# Designing a minibinder against a UPF0175 family protein

The site on this UPF0175 family protein from Methanosarcinales poses a problem of mixed chemistry. Its helices and loops present aromatic rings, leucines and methionines next to acidic side chains, so a binder has to cover oily surface while accommodating negative charge.

Target sequence: METVTTRLSENEISKLDWLARFHHTNRSQILRKVIDEGLEEELIEQALHLYQNGEITLWKAAELAEKSLSRMMDEAHKRKIPHQYSVDDFLQDMETLERVE

Starting design, an 81-residue minibinder: SKKEKKKEFKKLMKRTKKAVKKGDEEELKKIAIDFEKLAKDIEDEEARKQLLELIEKAINGEGNPPFTFKQIILGFSKALN

All structures and outcomes here are computed by structure prediction, and nothing is measured in a lab. Each step applies several swaps to the current lead, the best design up to that point. Target residues are labelled as such, and all others belong to the binder.

## Helices 3 and 4 around target W59 and M73

Step 1 makes K10R, L51F, K57L and F69K, and ranks lower than the starting design. In the start, L51 rests on target W59 and K57 forms a salt bridge with target D74, while K10 and F69 only graze the target. Leucine cannot keep that bridge, but the variant has no reliable placement, so the cause stays uncertain.

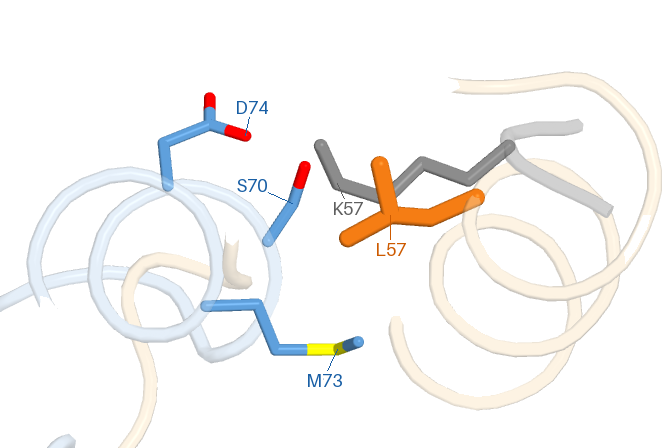
K57L near target S70, M73 and D74, overlaid on the earlier pose, with the old side chain gray, the new one orange and target residues blue. These views use one predicted model apiece and draw its polar contacts as dashes; the text follows the consensus of the predictions, so the two can differ.

Step 2, with T16I, L54I, K57P and T68F, is predicted to be harmful. The model cannot settle on a complex. Proline removes the charge at 57 and may distort helix 3, where L54 lies against target W59, L69 and M73.

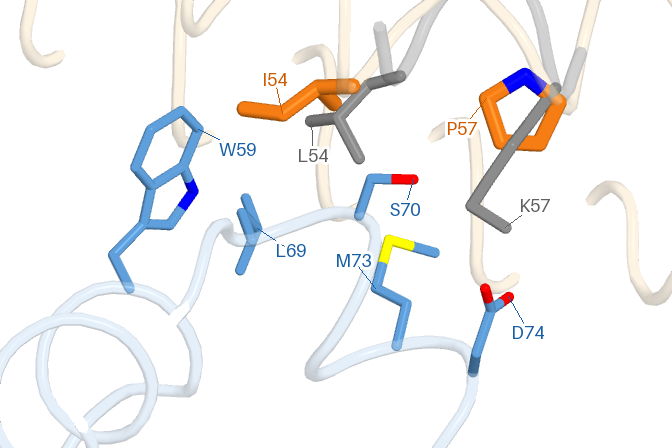
L54I and K57P overlaid on the earlier pose, near target W59, L69, M73 and D74.

Step 3 combines L54I, Q71F, L74F and K78R, is expected to enhance affinity, and becomes the current lead. F71 packs against target L58, W59 and M73, replacing a glutamine's backbone hydrogen bond to target W59. Where L74 met only target L97, F74 also reaches target W59, D93 and M94. R78 joins them on the tryptophan, I54 leaves it, and M13 gains target M94, L97 and E98. Broader nonpolar burial is a plausible explanation, though no swap is tested alone.

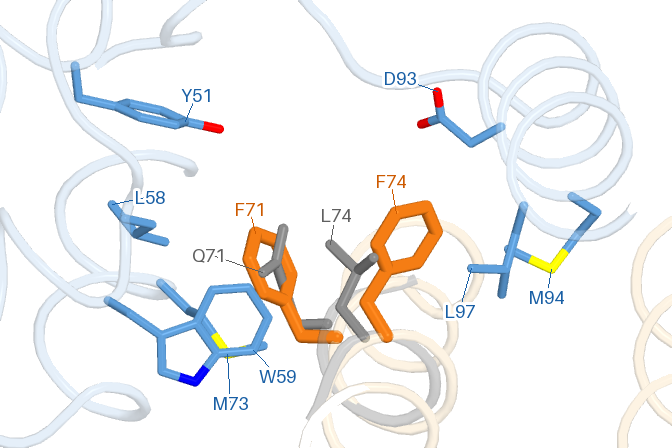
Q71F and L74F among target L58, W59, M73, D93, M94 and L97.

Step 4 brings Q50T, F67M, K70I and S77I, and ranks far lower, with no dependable pose. In the current lead, Q50 hydrogen-bonds to target W59, F67 sits on target M73 and Y85, and K70 pairs with target D93. Losing the ring and the charge together may be costly.

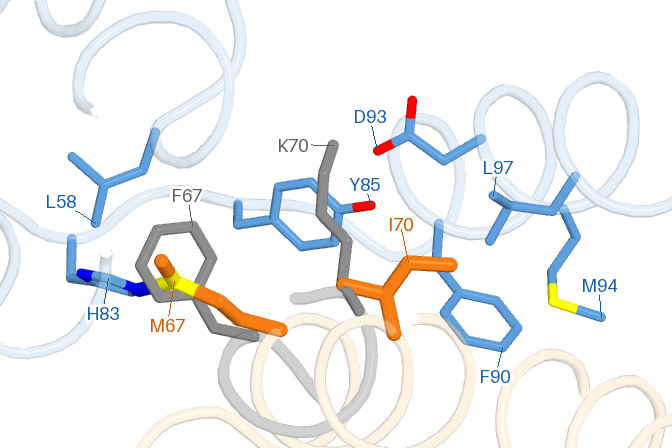
K70I and F67M near target Y85, F90 and D93.

In step 5, V20F, I54L, K57Y and R78K are expected to reduce affinity. F20 and L54 keep their predecessors' partners. Y57 trades the salt bridge to target D74 for a neutral hydrogen bond and leaves target S70, while K78 loses hold of target W59. Either change could contribute.

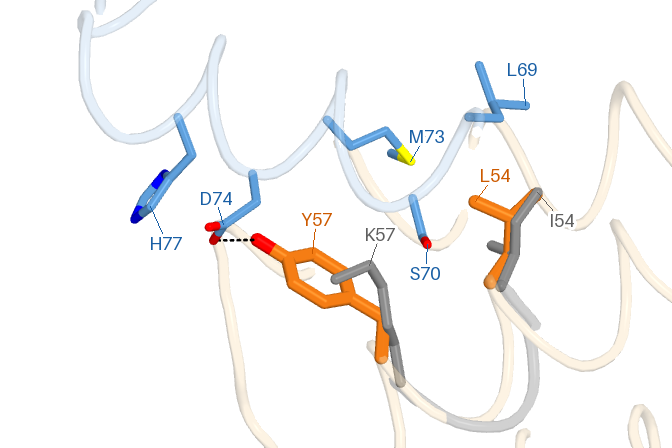
K57Y and I54L beside target L69, S70, M73 and D74.

Step 6 tries K21W, F74Y and G75F, and the design ranks lower. W21 stays on target L91, and F75 adds packing on target W59 and L69. However, Y74 no longer touches target D93, and Q50 loses both target W59 and L69, which suggests the new ring at 75 displaces it.

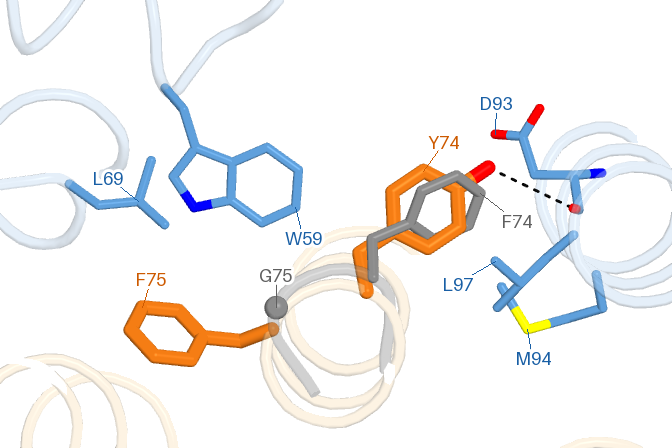
F74Y and G75F near target W59, L69, M94 and L97.

## Helices 1, 3 and 4 along target Y85 to E98 and S70

Step 7 pairs V20T with F67R and is predicted to be very harmful. No convincing complex emerges. Both swaps put polar groups into nonpolar contacts, since V20 covers target V87 and F90, and F67 covers target M73 and Y85.

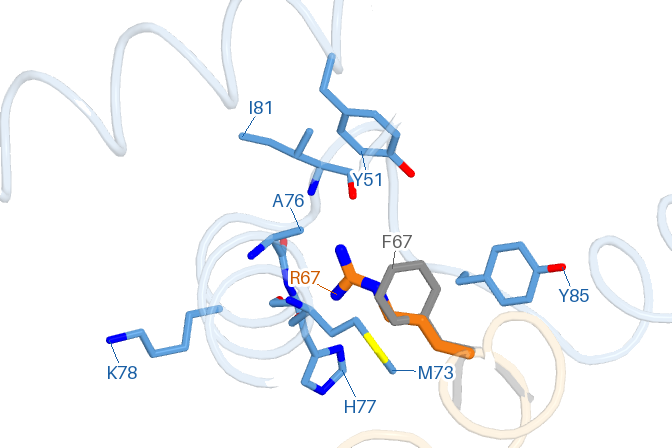
F67R overlaid on the earlier pose, near target M73, H77, I81 and Y85.

Step 8 introduces K17E, K70L, F74Y and R78L, and a large reduction in affinity is expected. The binding geometry is unresolved, but the swaps remove the lysines that pair with target E98 and D93. E17 could also repel the glutamate that K17 attracts.

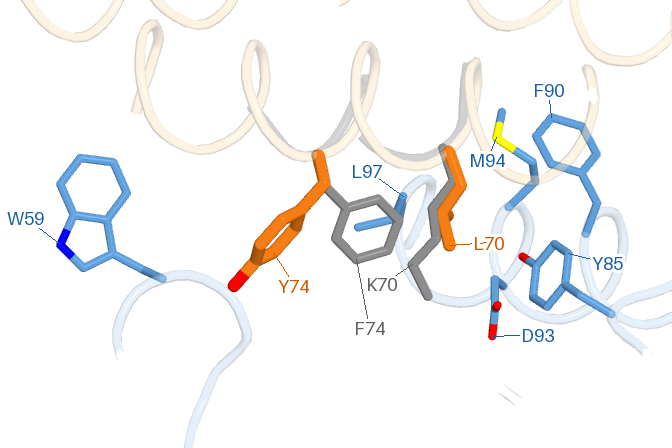
K70L and F74Y near target W59, Y85, D93 and L97.

With E53F, K57A, T68F and R78L, step 9 ranks far lower. Alanine cannot reproduce the bonds from K57 to target S70 and D74. The new rings may also crowd target S70 and M73, where E53 and T68 sit, though there is no trustworthy pose to check.

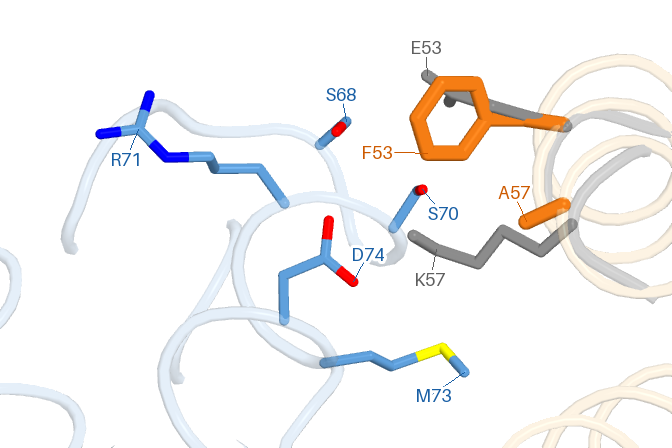
K57A and E53F overlaid on the earlier pose, near target S70, M73 and D74.

Step 10 applies F67Y, F71S and F74L, which together are predicted to be strongly harmful. The model finds no firm arrangement. Shrinking F71 and F74 takes both rings off target W59, probably leaving it poorly covered, and the effect of the hydroxyl at 67 cannot be separated out.

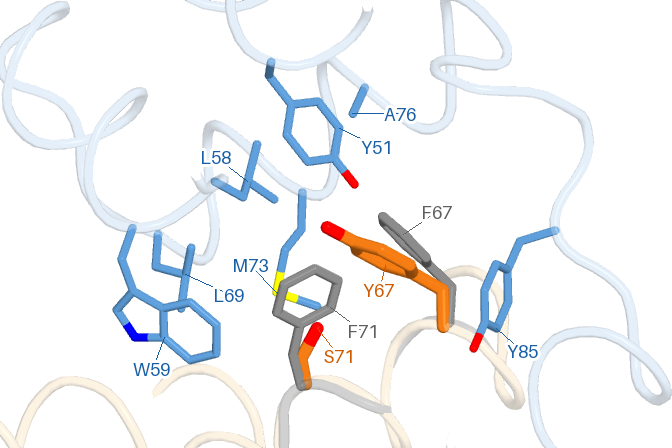
F67Y and F71S overlaid on the earlier pose, near target L58, W59, M73 and Y85.

The swaps in step 11 are M13F, N64V and I73F, and affinity is expected to fall sharply. M13 and I73 both meet target M94, where larger rings may not fit. Valine also lacks the amide of N64, which hydrogen-bonds to the backbone of target Y85. Without a credible pose, both ideas remain conjecture.

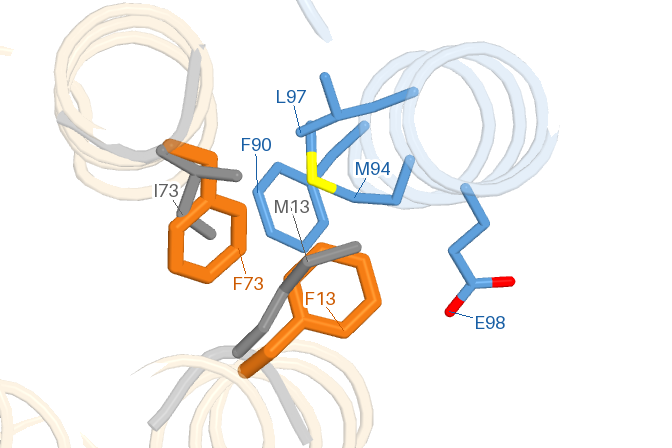
M13F and I73F near target F90, M94, L97 and E98.

Step 12 carries T16I, F67R, F74P and S77A, and ranks much lower, with its placement undetermined. It removes the rings that cover target Y85 and W59 from positions 67 and 74, and proline probably disrupts helix 4.

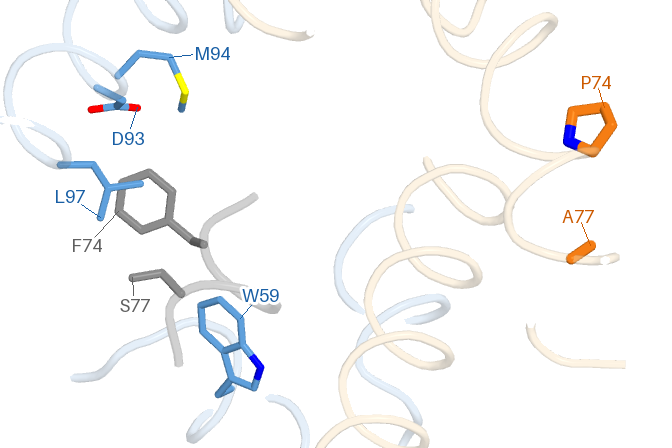
F74P and S77A overlaid on the earlier pose, near target W59, M94 and L97.

For step 13, K57F, F71A, I73D and S77N are predicted to do substantial harm. F57 touches target D74 but cannot form a salt bridge. A71 loses target L58 and M73 and only brushes target W59, D73 loses target F90, and N77 comes off target L97. The variant seems to give up both nonpolar coverage and charge pairing.

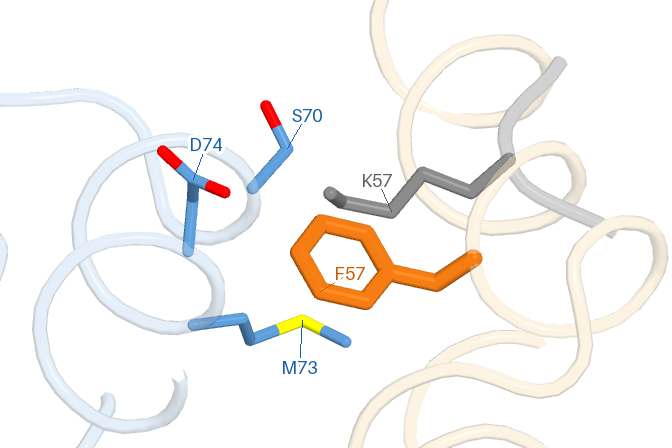
K57F beside target S70, M73 and D74.

## Binder position 74 and target W59

Step 14 joins Q50R to F74L and ranks far lower. It yields no reliable complex. Leucine at 74 reaches only target L97 in the starting design, so it may uncover target W59 here, while arginine may upset the hydrogen bond from Q50 to the same tryptophan.

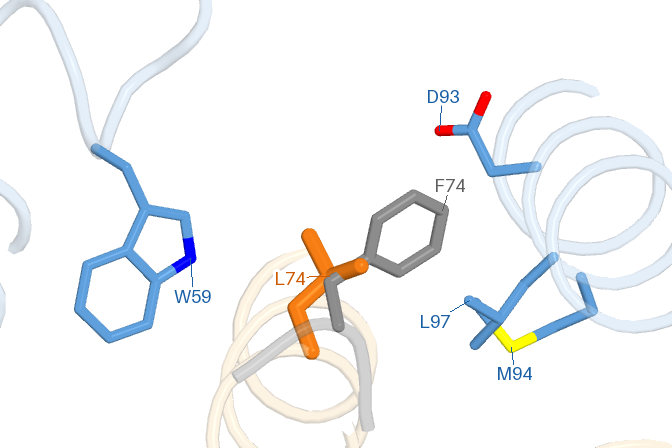
F74L near target W59, D93, M94 and L97.

K57M and F74Q make up step 15, which is expected to reduce affinity greatly. M57 packs on target S70 and M73 but drops the salt bridge and hydrogen bond. Q74 keeps only a faint touch on target W59, and Q50 loses its contacts too. A polar amide appears to be a poor substitute for the ring.

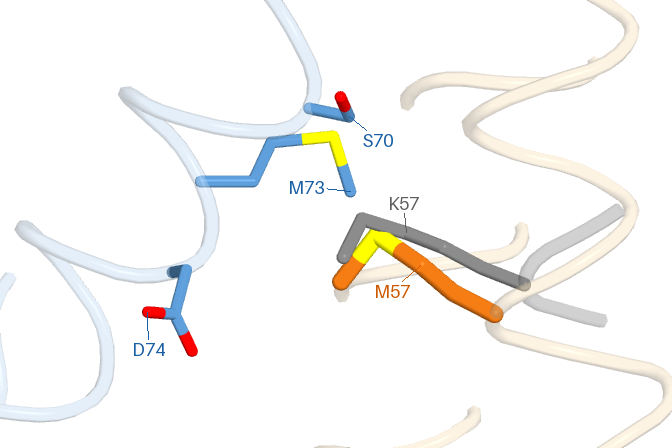
K57M beside target S70, M73 and D74.

Step 16 tests I73L, F74Y and R78L, and is predicted to be harmful. Each new side chain keeps the old partners, and Y74 adds a hydrogen bond to the backbone of target D93. Elsewhere, M13, T16 and S77 lose target M94, F90 and L97 respectively. A small shift in fit may be responsible, but the swapped residues' own contacts do not explain the result.

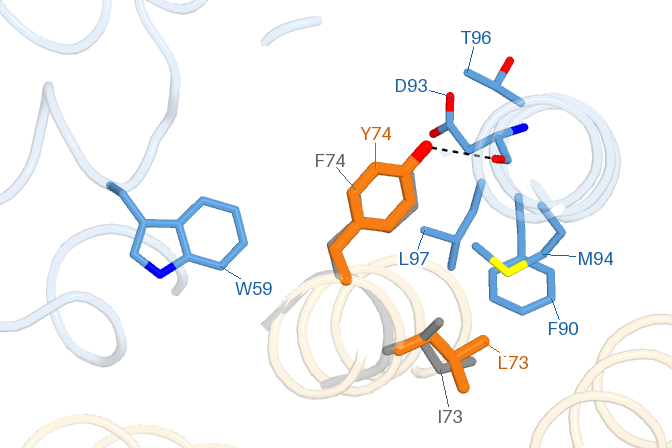
F74Y and I73L near target W59, F90, D93, M94 and L97.

## Helix 1 and the loop leading into helix 4

Step 17 makes V20L and G63L, ranks higher, and takes over as the current lead. L20 keeps target V87 and F90. L63 packs on target M73 and H77, where glycine made no steady contact. The added burial may outweigh E62 moving close to the like-charged target D74 and the packing lost by M13 and N64, although the two swaps are not separated.

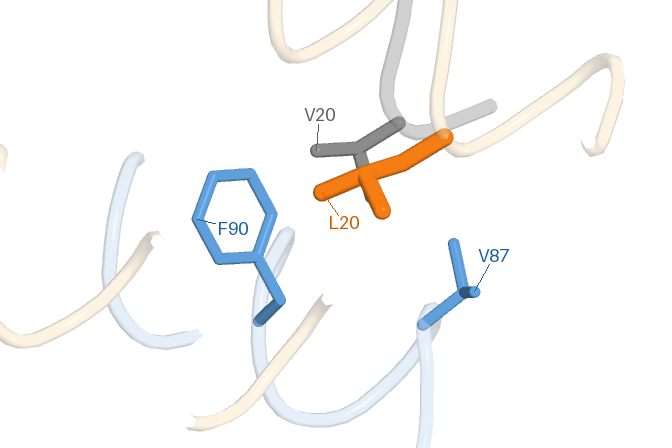
V20L against target V87 and F90.

Step 18, with K3E, T16V and T68V, is predicted to be helpful, and all three swaps are carried forward. The contacts do not show why: position 3 stays off the target, V16 still rests on target F90, and V68 still only skims target M73. Replacing threonine's hydroxyl with a methyl group may suit those nonpolar neighbours.

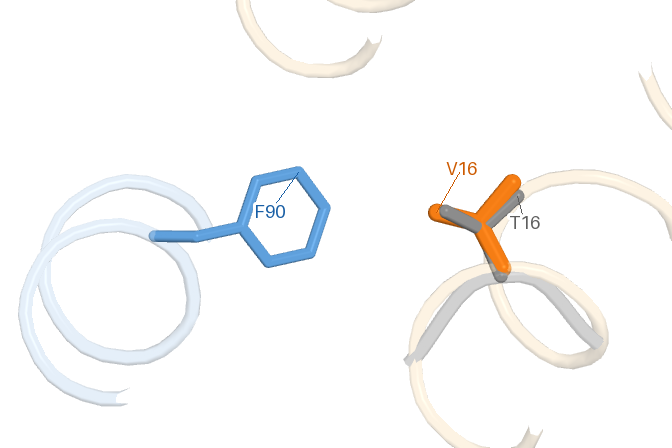
T16V against target F90.

Step 19 combines I54Y, N64Q, F67M and S77E, and ranks far lower. No pose is convincing. The swaps remove the ring that sits on target M73, P82 and Y85, lengthen the residue bonded to that tyrosine's backbone, and add bulk near target L69 and charge near target L97. Any of these could matter.

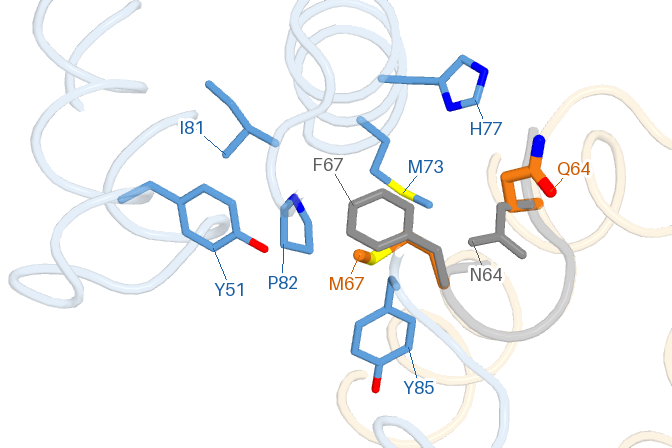
F67M and N64Q overlaid on the earlier pose, near target M73, H77, P82 and Y85.

## The resulting design and what the target wants

The best design is the lead from step 18, which also carries the swaps of steps 3 and 17. It ranks far higher than the start, and its interface is predicted with confidence.

Its sequence: SKEEKKKEFKKLMKRVKKALKKGDEEELKKIAIDFEKLAKDIEDEEARKQLLEIIEKAINGELNPPFVFKFIIFGFSRALN

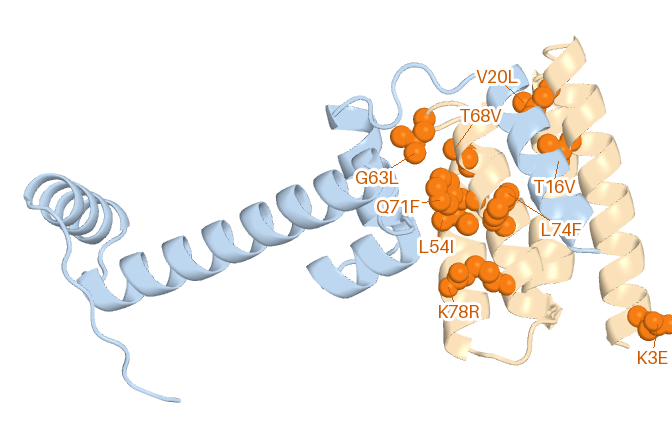
The whole final complex, with the target pale blue, the binder pale orange, and side chains that differ from the start as orange spheres.

The predictions favor an aromatic face on helix 4: F67 on target M73, P82 and Y85, F71 on target L58 and W59, and F74 spanning target W59, M94 and L97. Around it they favor aliphatic side chains, with V16, L20 and I73 on target F90, and I54 and L63 on target M73.

The favored polar contacts are salt bridges from K17, K57 and K70 to target E98, D74 and D93 respectively, and hydrogen bonds from Q50 to target W59 and from N64 to the backbone of target Y85. R78 helps cover the tryptophan.

The predictions argue against neutralizing those lysines, placing proline within the helices, or replacing the three phenylalanines with smaller or more polar residues, tyrosine included. Every step changes several residues, so these preferences are inferred from combinations, and real binding remains untested.